Antibody mutations at a helical site on a Tc1-like transposase domain

A lone tryptophan, flanked by lysines, marked one edge of the site on the target, a Transposase Tc1-like domain-containing protein from Euteleosteomorpha. Beside it, a helix bearing an aspartate and a glutamine ended in a short turn. The binder was an antibody Fv, numbered sequentially along each chain. All structures and changes in binding described here were predicted by computation, and none was measured.

Target: MAKTKELSKDTRNKIVDLHQAGKTESAIGKQLGVKKSTVGAIIRKWKTYKTTDNLPQSGAPRKISPRGVKMITRTVSKNPRTTQEDLVNDLQRAGTKVTKTTISNTLRRQGLKSCSAKRVPPA

Starting design: VH: QVQLQQSGAELVRPGTSVKVSCKASGYTFTDEYMQWIKQRPGQGLEWIGVIDPDDGETDYNANFKGKATLTADKSSSIVYMQLSSLTSDDSAVYFCARPGSDDTPGFGYWGQGTTLTVSS VL: DVVMTQTPLSLPVSLGDQASISCSSSQSVYYEYSGNNLHWYLQKPGQSPKLLIYKASNRASGVPDRFSGSGSGTYFTLKISRVEAEDLGVYFCSQVYDRPYTFGGGTKLEIK

The predicted pose of the binder on its target:
């Protein structure tokens, strides 16, 4: 039934996990008891924005922009020893003032370890 | 037992089109995406695109838009890839692939490959 | 597009040696709820690729425990603790995170 419709965060994220595993939208819907159209909408949102959260709330000001997220992700990729202070300085030079906490949360959402003042050991 | 059986080798002239098939068996055909991958001789792997065999929806690598067309026939459990306006750069082995069993991501099952030779 | 950079291109070994292959991505391939969308394959001559490791560190069914994967986000390593003759061939990493899906350039594991 469509009326129950605010899918839980866990269900939205499982839809993406199964999609990433290569299941079709129809198979995901059948497995999770979710309409195929709802599955498809969640997958399309994730493909575009890499999130399953509601877009109007997700786009609120004072976040690091998508461009800023890409920049800090690239910086950490190129130099695994990057510190949170390095990233604050990079964003500040690009015109964005943020806290270390905001950077840490952003990196966690991107799958990178939180940077610290300490050097990251070699892999 | 999951099997992806591809059509045989093709020797074709430049400027023509070819259609490669991938017959799926041993699973519910409409449950899994089907991917296509190109491998030129002695070179790496390049993702061509994907089809949802349930509804026919496709997504292509931009490098293959206008070159490759994926279709699926649910009644026969076959995915087709058509390559058009062939040049020598299209000479390669082409694989179909699907995910592994038990929701294992990546490309867990591969067809045997179809060798395409475009010769003038 | 996510660029996958794989090193070395060729890795000569003696049987019984440890081997280590690296793969880096130009963007993170991590998603909090699906993990690291990085997979490893072995292709033997004349054969299709075979999945070895999925999600950076999980061995596929039937893969011996001498194969191990590690890493997160943008840097990943495949290790073979004791190379056997059946391990020879070309190794590829791939990301299945953002389309177009992309592969590393390959590492040929071969006898010295």
């Amino acid at each position: 039934m469509a009326k129950t419709k605010e899918l839980s965060k866990d269900t939205r994220n499982k839809i993406v996990d199964l999609h990433q595993a290569g299941k079709t939208e129809s198979a995901i819907g059948k497995q999770l008891g979710v309409k195929k159209s709802t599955v498809g909408a969640i997958i399309r949102k994730w493909k575009t924005y890499k999130t399953t959260d509601n877009l109007p709330q997700s786009g609120a000001p004072r976040k690091i922009s998508p461009r800023g997220v890409k920049m800090i992700t690239r910086t950490v990729s190129k130099n695994p020893r990057t510190t949170q202070e390095d990233l604050v300085n990079d964003l500040q030079r690009a015109g964005t003032k943020v806290t270390k906490t905001t950077i840490s949360n952003t990196l966690r959402r991107q799958g990178l370890k939180s940077c610290s003042a300490k050097r990251v050991p070699p892999a | 037992q999951v099997q992806l059986q591809q059509s045989g080798a093709e020797l074709v002239r430049p400027g023509t089109s070819v259609k490669v098939s991938c017959k799926a068996s041993g699973y519910t055909f409409t449950d899994e995406y089907m991917q296509w991958i190109k491998q030129r001789p002695g070179q790496g792997l390049e993702w061509i695109g994907v089809i949802d065999p349930d509804d026919g929806e496709t997504d292509y690598n931009a490098n293959f838009k206008g070159k490759a067309t994926l279709t699926a026939d649910k009644s026969s459990s076959i995915v087709y890839m058509q390559l058009s306006s062939l040049t020598s750069d299209d000479s390669a082995v082409y694989f179909c692939a699907r995910p592994g069993s038990d929701d294992t991501p990546g490309f867990g099952y591969w067809g045997q490959g179809t060798t395409l030779t475009v010769s003038s | 597009d996510v660029v996958m950079t794989q090193t070395p291109l060729s890795l000569p070994v003696s049987l019984g040696d440890q081997a280590s292959i690296s793969c880096s991505s130009s963007q993170s391939v991590y998603y909090e709820y699906s993990g690291n969308n990085l997979h490893w394959y072995l292709q033997k001559p004349g054969q299709s690729p075979k999945l070895l490791i999925y999600k950076a560190s999980n061995r596929a069914s039937g893969v011996p425990d001498r194969f191990s994967g590690s890493g997160s986000g943008t840097y990943f390593t495949l290790k073979i603790s004791r190379v056997e003759a059946e391990d020879l061939g070309v190794y590829f990493c791939s990301q299945v995170y953002d389309r177009p899906y992309t592969f590393g350039g390959g590492t040929k594991l071969e006898i010295k």

The first variant combined heavy-chain Asp31→Ser with light-chain Glu32→Tyr and Tyr97→Phe, and predicted binding was reduced. Asp31, in CDR-H1, had made a backbone hydrogen bond to target Thr24; Glu32, in CDR-L1, had paired with target Arg108; and Tyr97, in CDR-L3, had rested on target Trp46 and Lys50. Losing the salt bridge may have mattered, but no reliable pose emerged to test this.

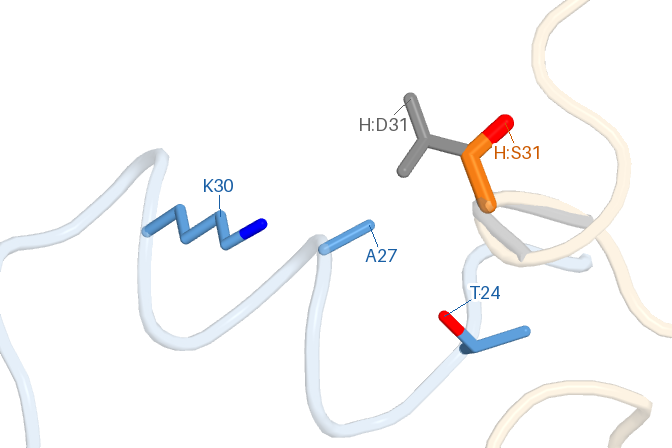
Heavy-chain Asp31→Ser is shown near target Thr24, Ala27 and Lys30, with the old side chain gray, the new one orange and the target blue. Throughout, dashed lines are the polar contacts of just the one model drawn; the discussion ignores those that don't recur across predictions.

Heavy-chain Asp102→Glu, in CDR-H3, scored far below the starting design. The aspartate had held no steady contact and the variant could not be placed confidently, so the contacts left the cost unexplained.

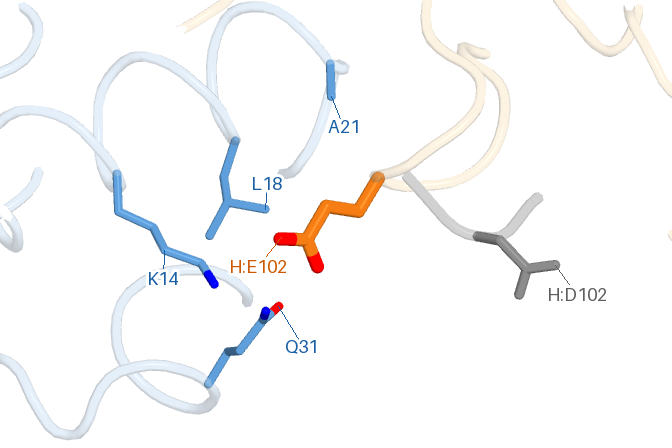
Heavy-chain Asp102→Glu is overlaid on the earlier pose, near target Lys14, Leu18, Ala21 and Gln31.

With heavy-chain Asp54→Gly and Pro105→Gly and light-chain Tyr31→Asn, predicted affinity was much lower and the pose uncertain. Asp54, in CDR-H2, had paired with target Lys36, and Pro105, in CDR-H3, had touched target Ala21. Tyr31 had hydrogen-bonded to target Asn13 and covered Val16 and Trp46. The glycines may have loosened their loops as well as removing contacts.

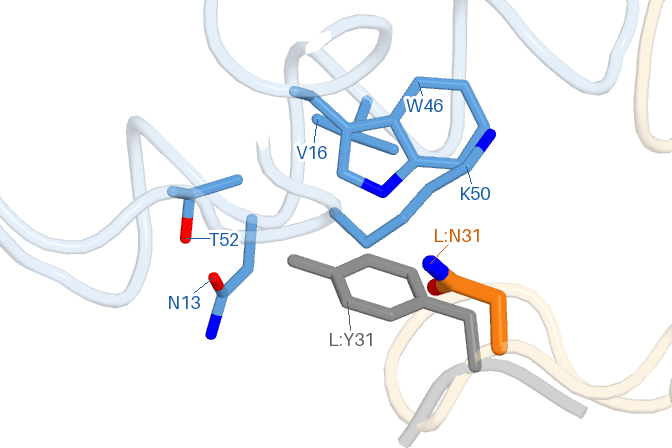
Light-chain Tyr31→Asn is shown near target Asn13, Val16, Trp46 and Lys50.

Heavy-chain Thr30→Lys with light-chain Ser34→Thr and Tyr97→Ile was expected to be a far weaker binder. Thr30 had formed a backbone hydrogen bond with target Thr24, and Ser34, in CDR-L1, had lain against target Asp17. Isoleucine lacked the flat ring that had met target Trp46, although without a dependable pose this remained conjecture.

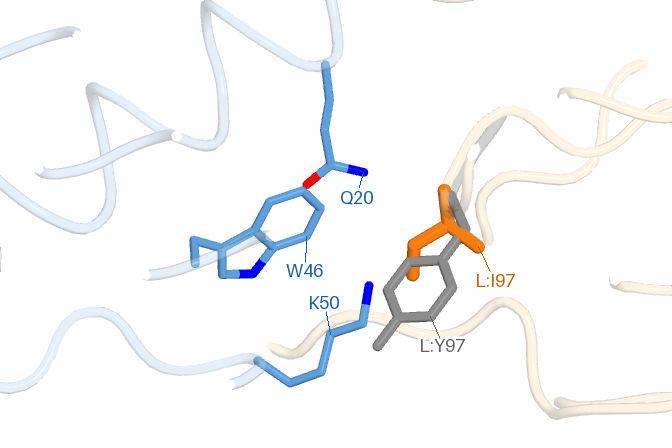
Light-chain Tyr97→Ile is shown with target Gln20, Trp46 and Lys50.

Light-chain Tyr33→Asp, Ser34→Thr and Tyr97→Arg together were markedly inferior by the score, and the binding mode was unresolved. Tyr33, in CDR-L1, had leaned on target Asn13. The mutations would have placed an acid near target Asp17 and a base near target Lys50, both plausible sources of repulsion.

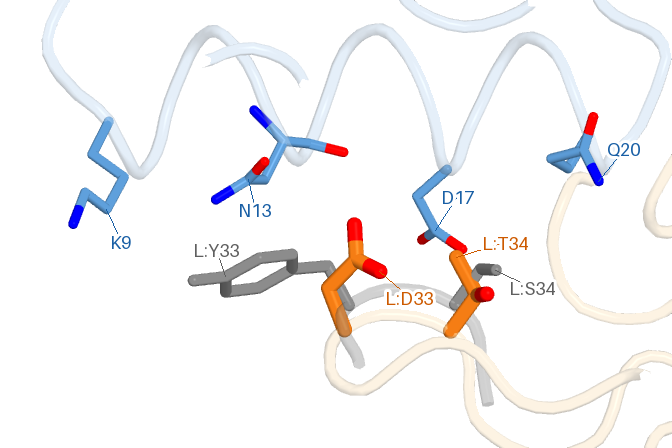
Light-chain Tyr33→Asp and Ser34→Thr are overlaid on the earlier pose, near target Asn13, Asp17 and Gln20.

Heavy-chain Pro99→Met, at the base of CDR-H3, improved predicted binding and became the running best. Methionine lay against target Ala21 and Gly22, as proline had. Meanwhile heavy-chain Tyr33 lost its hydrogen bond to target His19, and heavy-chain Asp103 its salt bridge to target Lys23. The contacts did not explain the gain; releasing proline's backbone constraint may have let the loop settle.

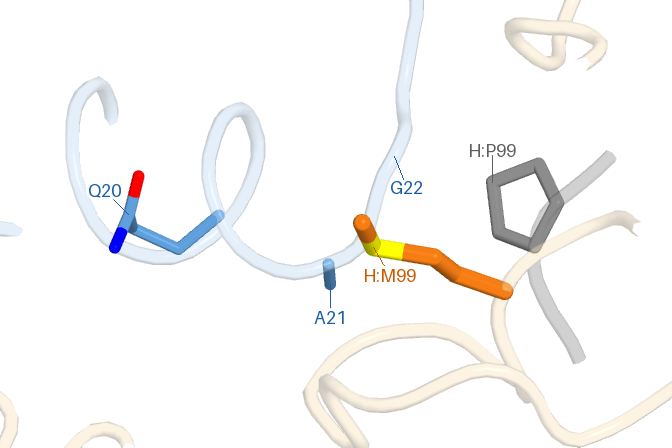
Heavy-chain Pro99→Met is shown with target Gln20, Ala21 and Gly22.

Adding heavy-chain Tyr33→Ser and Ser101→Met and light-chain Tyr31→Asn left predicted binding essentially unchanged, and the variant was not kept. Serine gave up the ring's packing along target His19 to Thr24 but retained the backbone hydrogen bond to Gly22, which needs no particular side chain. Met101 found no steady partner, and Asn31 merely grazed target Trp46 and Lys50. Neither tyrosine ring appeared indispensable in this combination.

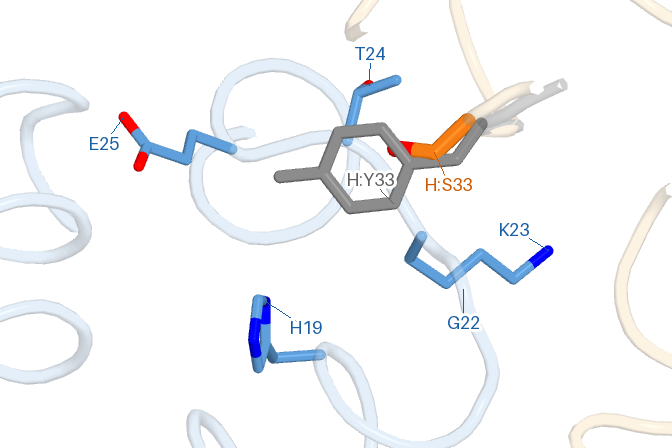
Heavy-chain Tyr33→Ser is shown with target His19, Gly22, Lys23 and Thr24.

Light-chain Tyr30→Ser, Asp98→Tyr and Arg99→Met lowered predicted affinity sharply, leaving no trustworthy pose. Tyr30 had covered target Arg109 to Gly111. In CDR-L3, Asp98 had paired with target Lys50, while Arg99 had sat near the like-charged target Lys47. Any relief of that repulsion was perhaps outweighed by losing the ring and the salt bridge.

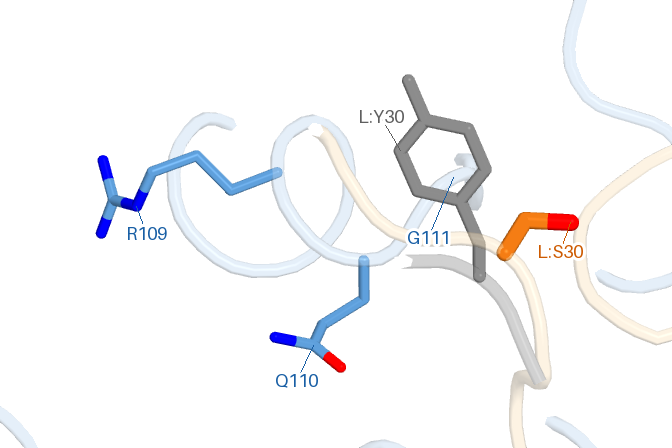
Light-chain Tyr30→Ser is overlaid on the earlier pose, beside target Arg109, Gln110 and Gly111.

Heavy-chain Asp102→Glu and Pro105→His with light-chain Tyr31→Gln scored above the running best and replaced it. Where proline had only brushed the helix, His105 hydrogen-bonded to the side chain and backbone of target Asp17 and packed against Gln20 and Ala21. Gln31 exchanged the tyrosine's bond to target Asn13 for one to Gln20, while still touching Trp46. Light-chain Ser34 gained a bond to target Asp17, heavy-chain Tyr33 regained target His19, and light-chain Asn37 lost target Gln20. Glu102 gave up the salt bridge that Asp102 had by then formed with target Lys23. The new polar network plausibly drove the gain, though no mutation was isolated here.

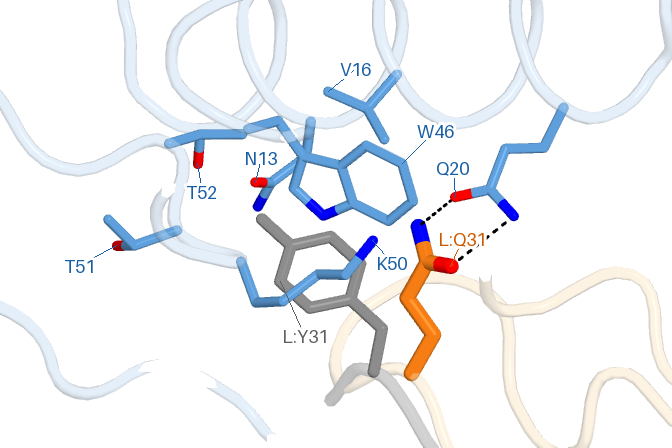
Light-chain Tyr31→Gln is shown near target Asn13, Val16, Gln20 and Trp46.

After heavy-chain Met99→Asn, predicted affinity was about the same, so methionine stayed. Asparagine preserved the packing on target Ala21 and Gly22 and bonded to the backbone of Gln20, but light-chain Val96 lost its own bond to that residue. The exchange may simply have balanced.

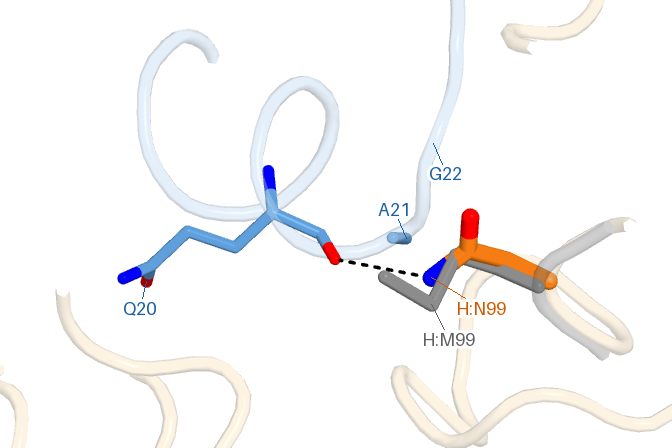
Heavy-chain Met99→Asn is shown with target Gln20, Ala21 and Gly22.

Heavy-chain Thr30→Asp and His105→Arg with light-chain Ser34→Tyr greatly reduced predicted binding. Asp30 kept the backbone bond to target Thr24. Arg105 formed a salt bridge with target Asp17 in place of the histidine's hydrogen bonds, and Tyr34 lost the serine's bond to the same aspartate. Opposite charge was apparently no substitute for compact, well-aimed donors.

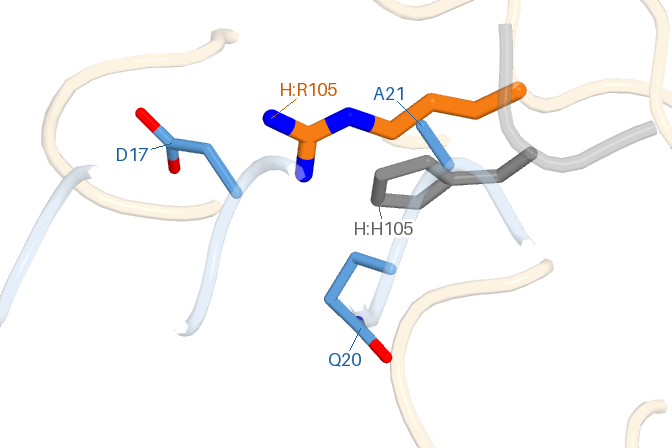
Heavy-chain His105→Arg is shown with target Asp17, Gln20 and Ala21.

Light-chain Ser34→Tyr alone was also inferior by the score, though less severely. Tyrosine packed against target Asp17 without hydrogen-bonding to it, presumably because its hydroxyl lay too far out. The larger drop in the preceding variant therefore probably involved the heavy-chain mutations too.

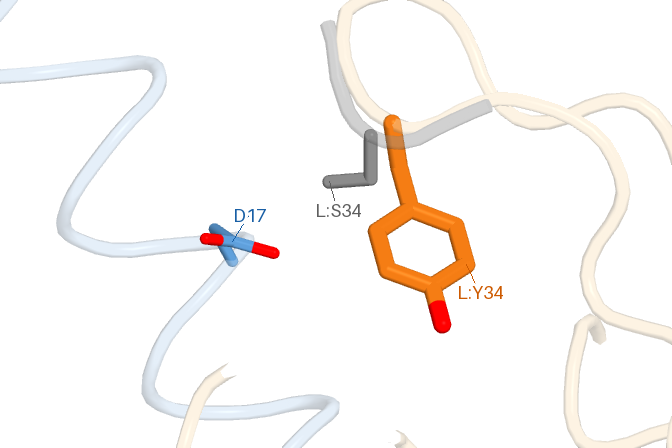
Light-chain Ser34→Tyr is shown beside target Asp17.

A variant carrying heavy-chain Tyr33→Glu and Asp103→Glu and light-chain Val96→Met scored level with the running best and was set aside. Glu33 lost target His19 but held the backbone bond to Gly22. Glu103 no longer crowded the like-charged target Asp17, while Met96 lost the backbone bond to target Gln20 and light-chain Ser34 its bond to Asp17. Reduced repulsion may have offset these losses.

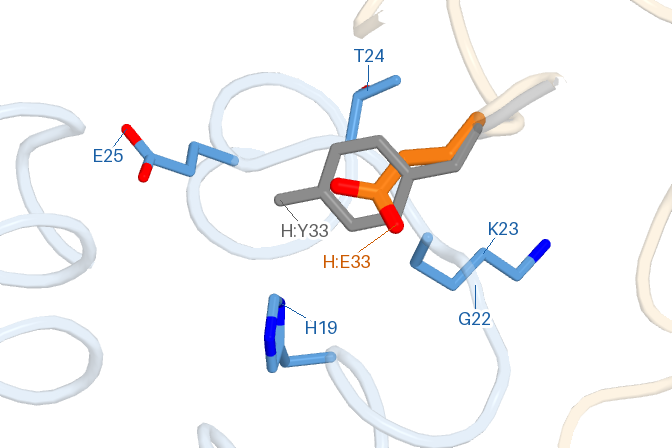
Heavy-chain Tyr33→Glu is shown with target His19, Gly22, Lys23 and Thr24.

Heavy-chain Met99→Phe with light-chain Ser34→Leu and Arg99→Trp was predicted to bind much more weakly. Phe99 lay on target Gln20 and Ala21 instead of reaching Gly22, Leu34 could not hydrogen-bond to target Asp17, and Trp99 scarcely reached the target. The pose shifted, and heavy-chain His105 lost its bond to the target Asp17 backbone. The added hydrophobic bulk seemed poorly suited to this polar surface.

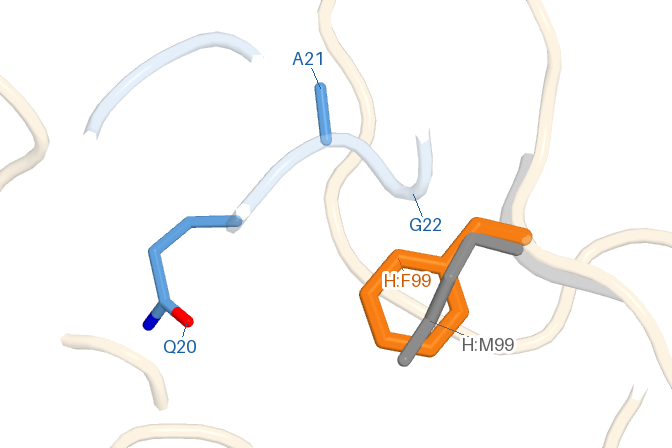
Heavy-chain Met99→Phe is shown with target Gln20, Ala21 and Gly22, the old binder overlaid on the new pose.

Heavy-chain Glu32→Lys and Met99→Asn with light-chain Arg99→Asn gave higher predicted affinity and became the running best. Lys32, in CDR-H1, traded a salt bridge with target Lys23 for a hydrogen bond to the Ala21 backbone, and heavy-chain Asn99 again bonded to the target Gln20 backbone. Exposed carbonyls at the end of a helix generally welcome such donors. Removing the light-chain arginine relieved a like-charge contact with target Lys47, which now paired with heavy-chain Asp59. Since Met99→Asn alone had been neutral, the gain probably required at least one of the other mutations.

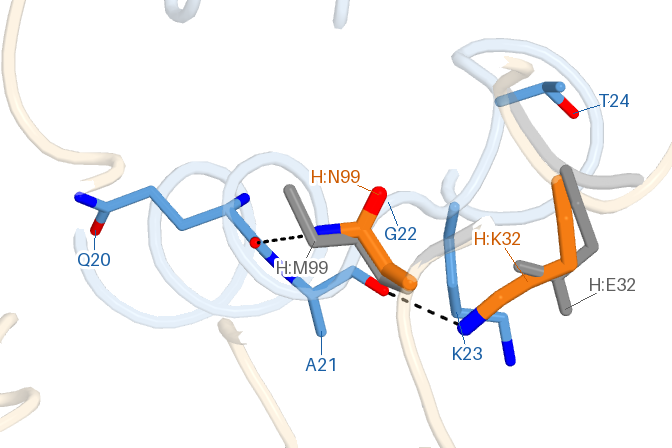
Heavy-chain Glu32→Lys and Met99→Asn are shown with target Gln20 to Thr24, the old binder overlaid on the new pose.

This variant was the best overall, with a confidently modelled interface and predicted binding far above that of the start. It carried heavy-chain Glu32→Lys, Pro99→Asn, Asp102→Glu and Pro105→His, and light-chain Tyr31→Gln and Arg99→Asn. Its Glu102 now touched target Leu18 and hydrogen-bonded to target Gln31.

Final design: VH: QVQLQQSGAELVRPGTSVKVSCKASGYTFTDKYMQWIKQRPGQGLEWIGVIDPDDGETDYNANFKGKATLTADKSSSIVYMQLSSLTSDDSAVYFCARNGSEDTHGFGYWGQGTTLTVSS VL: DVVMTQTPLSLPVSLGDQASISCSSSQSVYQEYSGNNLHWYLQKPGQSPKLLIYKASNRASGVPDRFSGSGSGTYFTLKISRVEAEDLGVYFCSQVYDNPYTFGGGTKLEIK

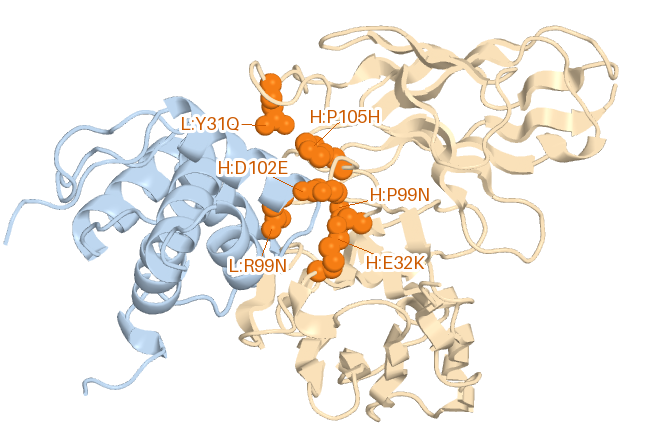
The final complex is shown with the target pale blue, the binder pale orange and the mutated side chains as orange spheres.

Overall, the predictions favored hydrogen-bonding side chains along target Asp17 to Thr24: histidine at heavy-chain 105 and serine at light-chain 34 for Asp17, glutamine at light-chain 31 for Gln20, and lysine at heavy-chain 32 with asparagine or methionine at heavy-chain 99 for the helix end. Heavy-chain 31 and 33 held the turn through backbone bonds and tolerated some variation at 33. The favored designs kept light-chain Tyr97 on target Trp46, and the best set acids at heavy-chain 55 and 59 and light-chain 98 against target Lys36, Lys47 and Lys50. The predictions disfavored tyrosine at light-chain 34 and, on the weaker evidence of combined mutations, other bulk there, arginine at heavy-chain 105 and positive charge facing the target's lysines near Trp46.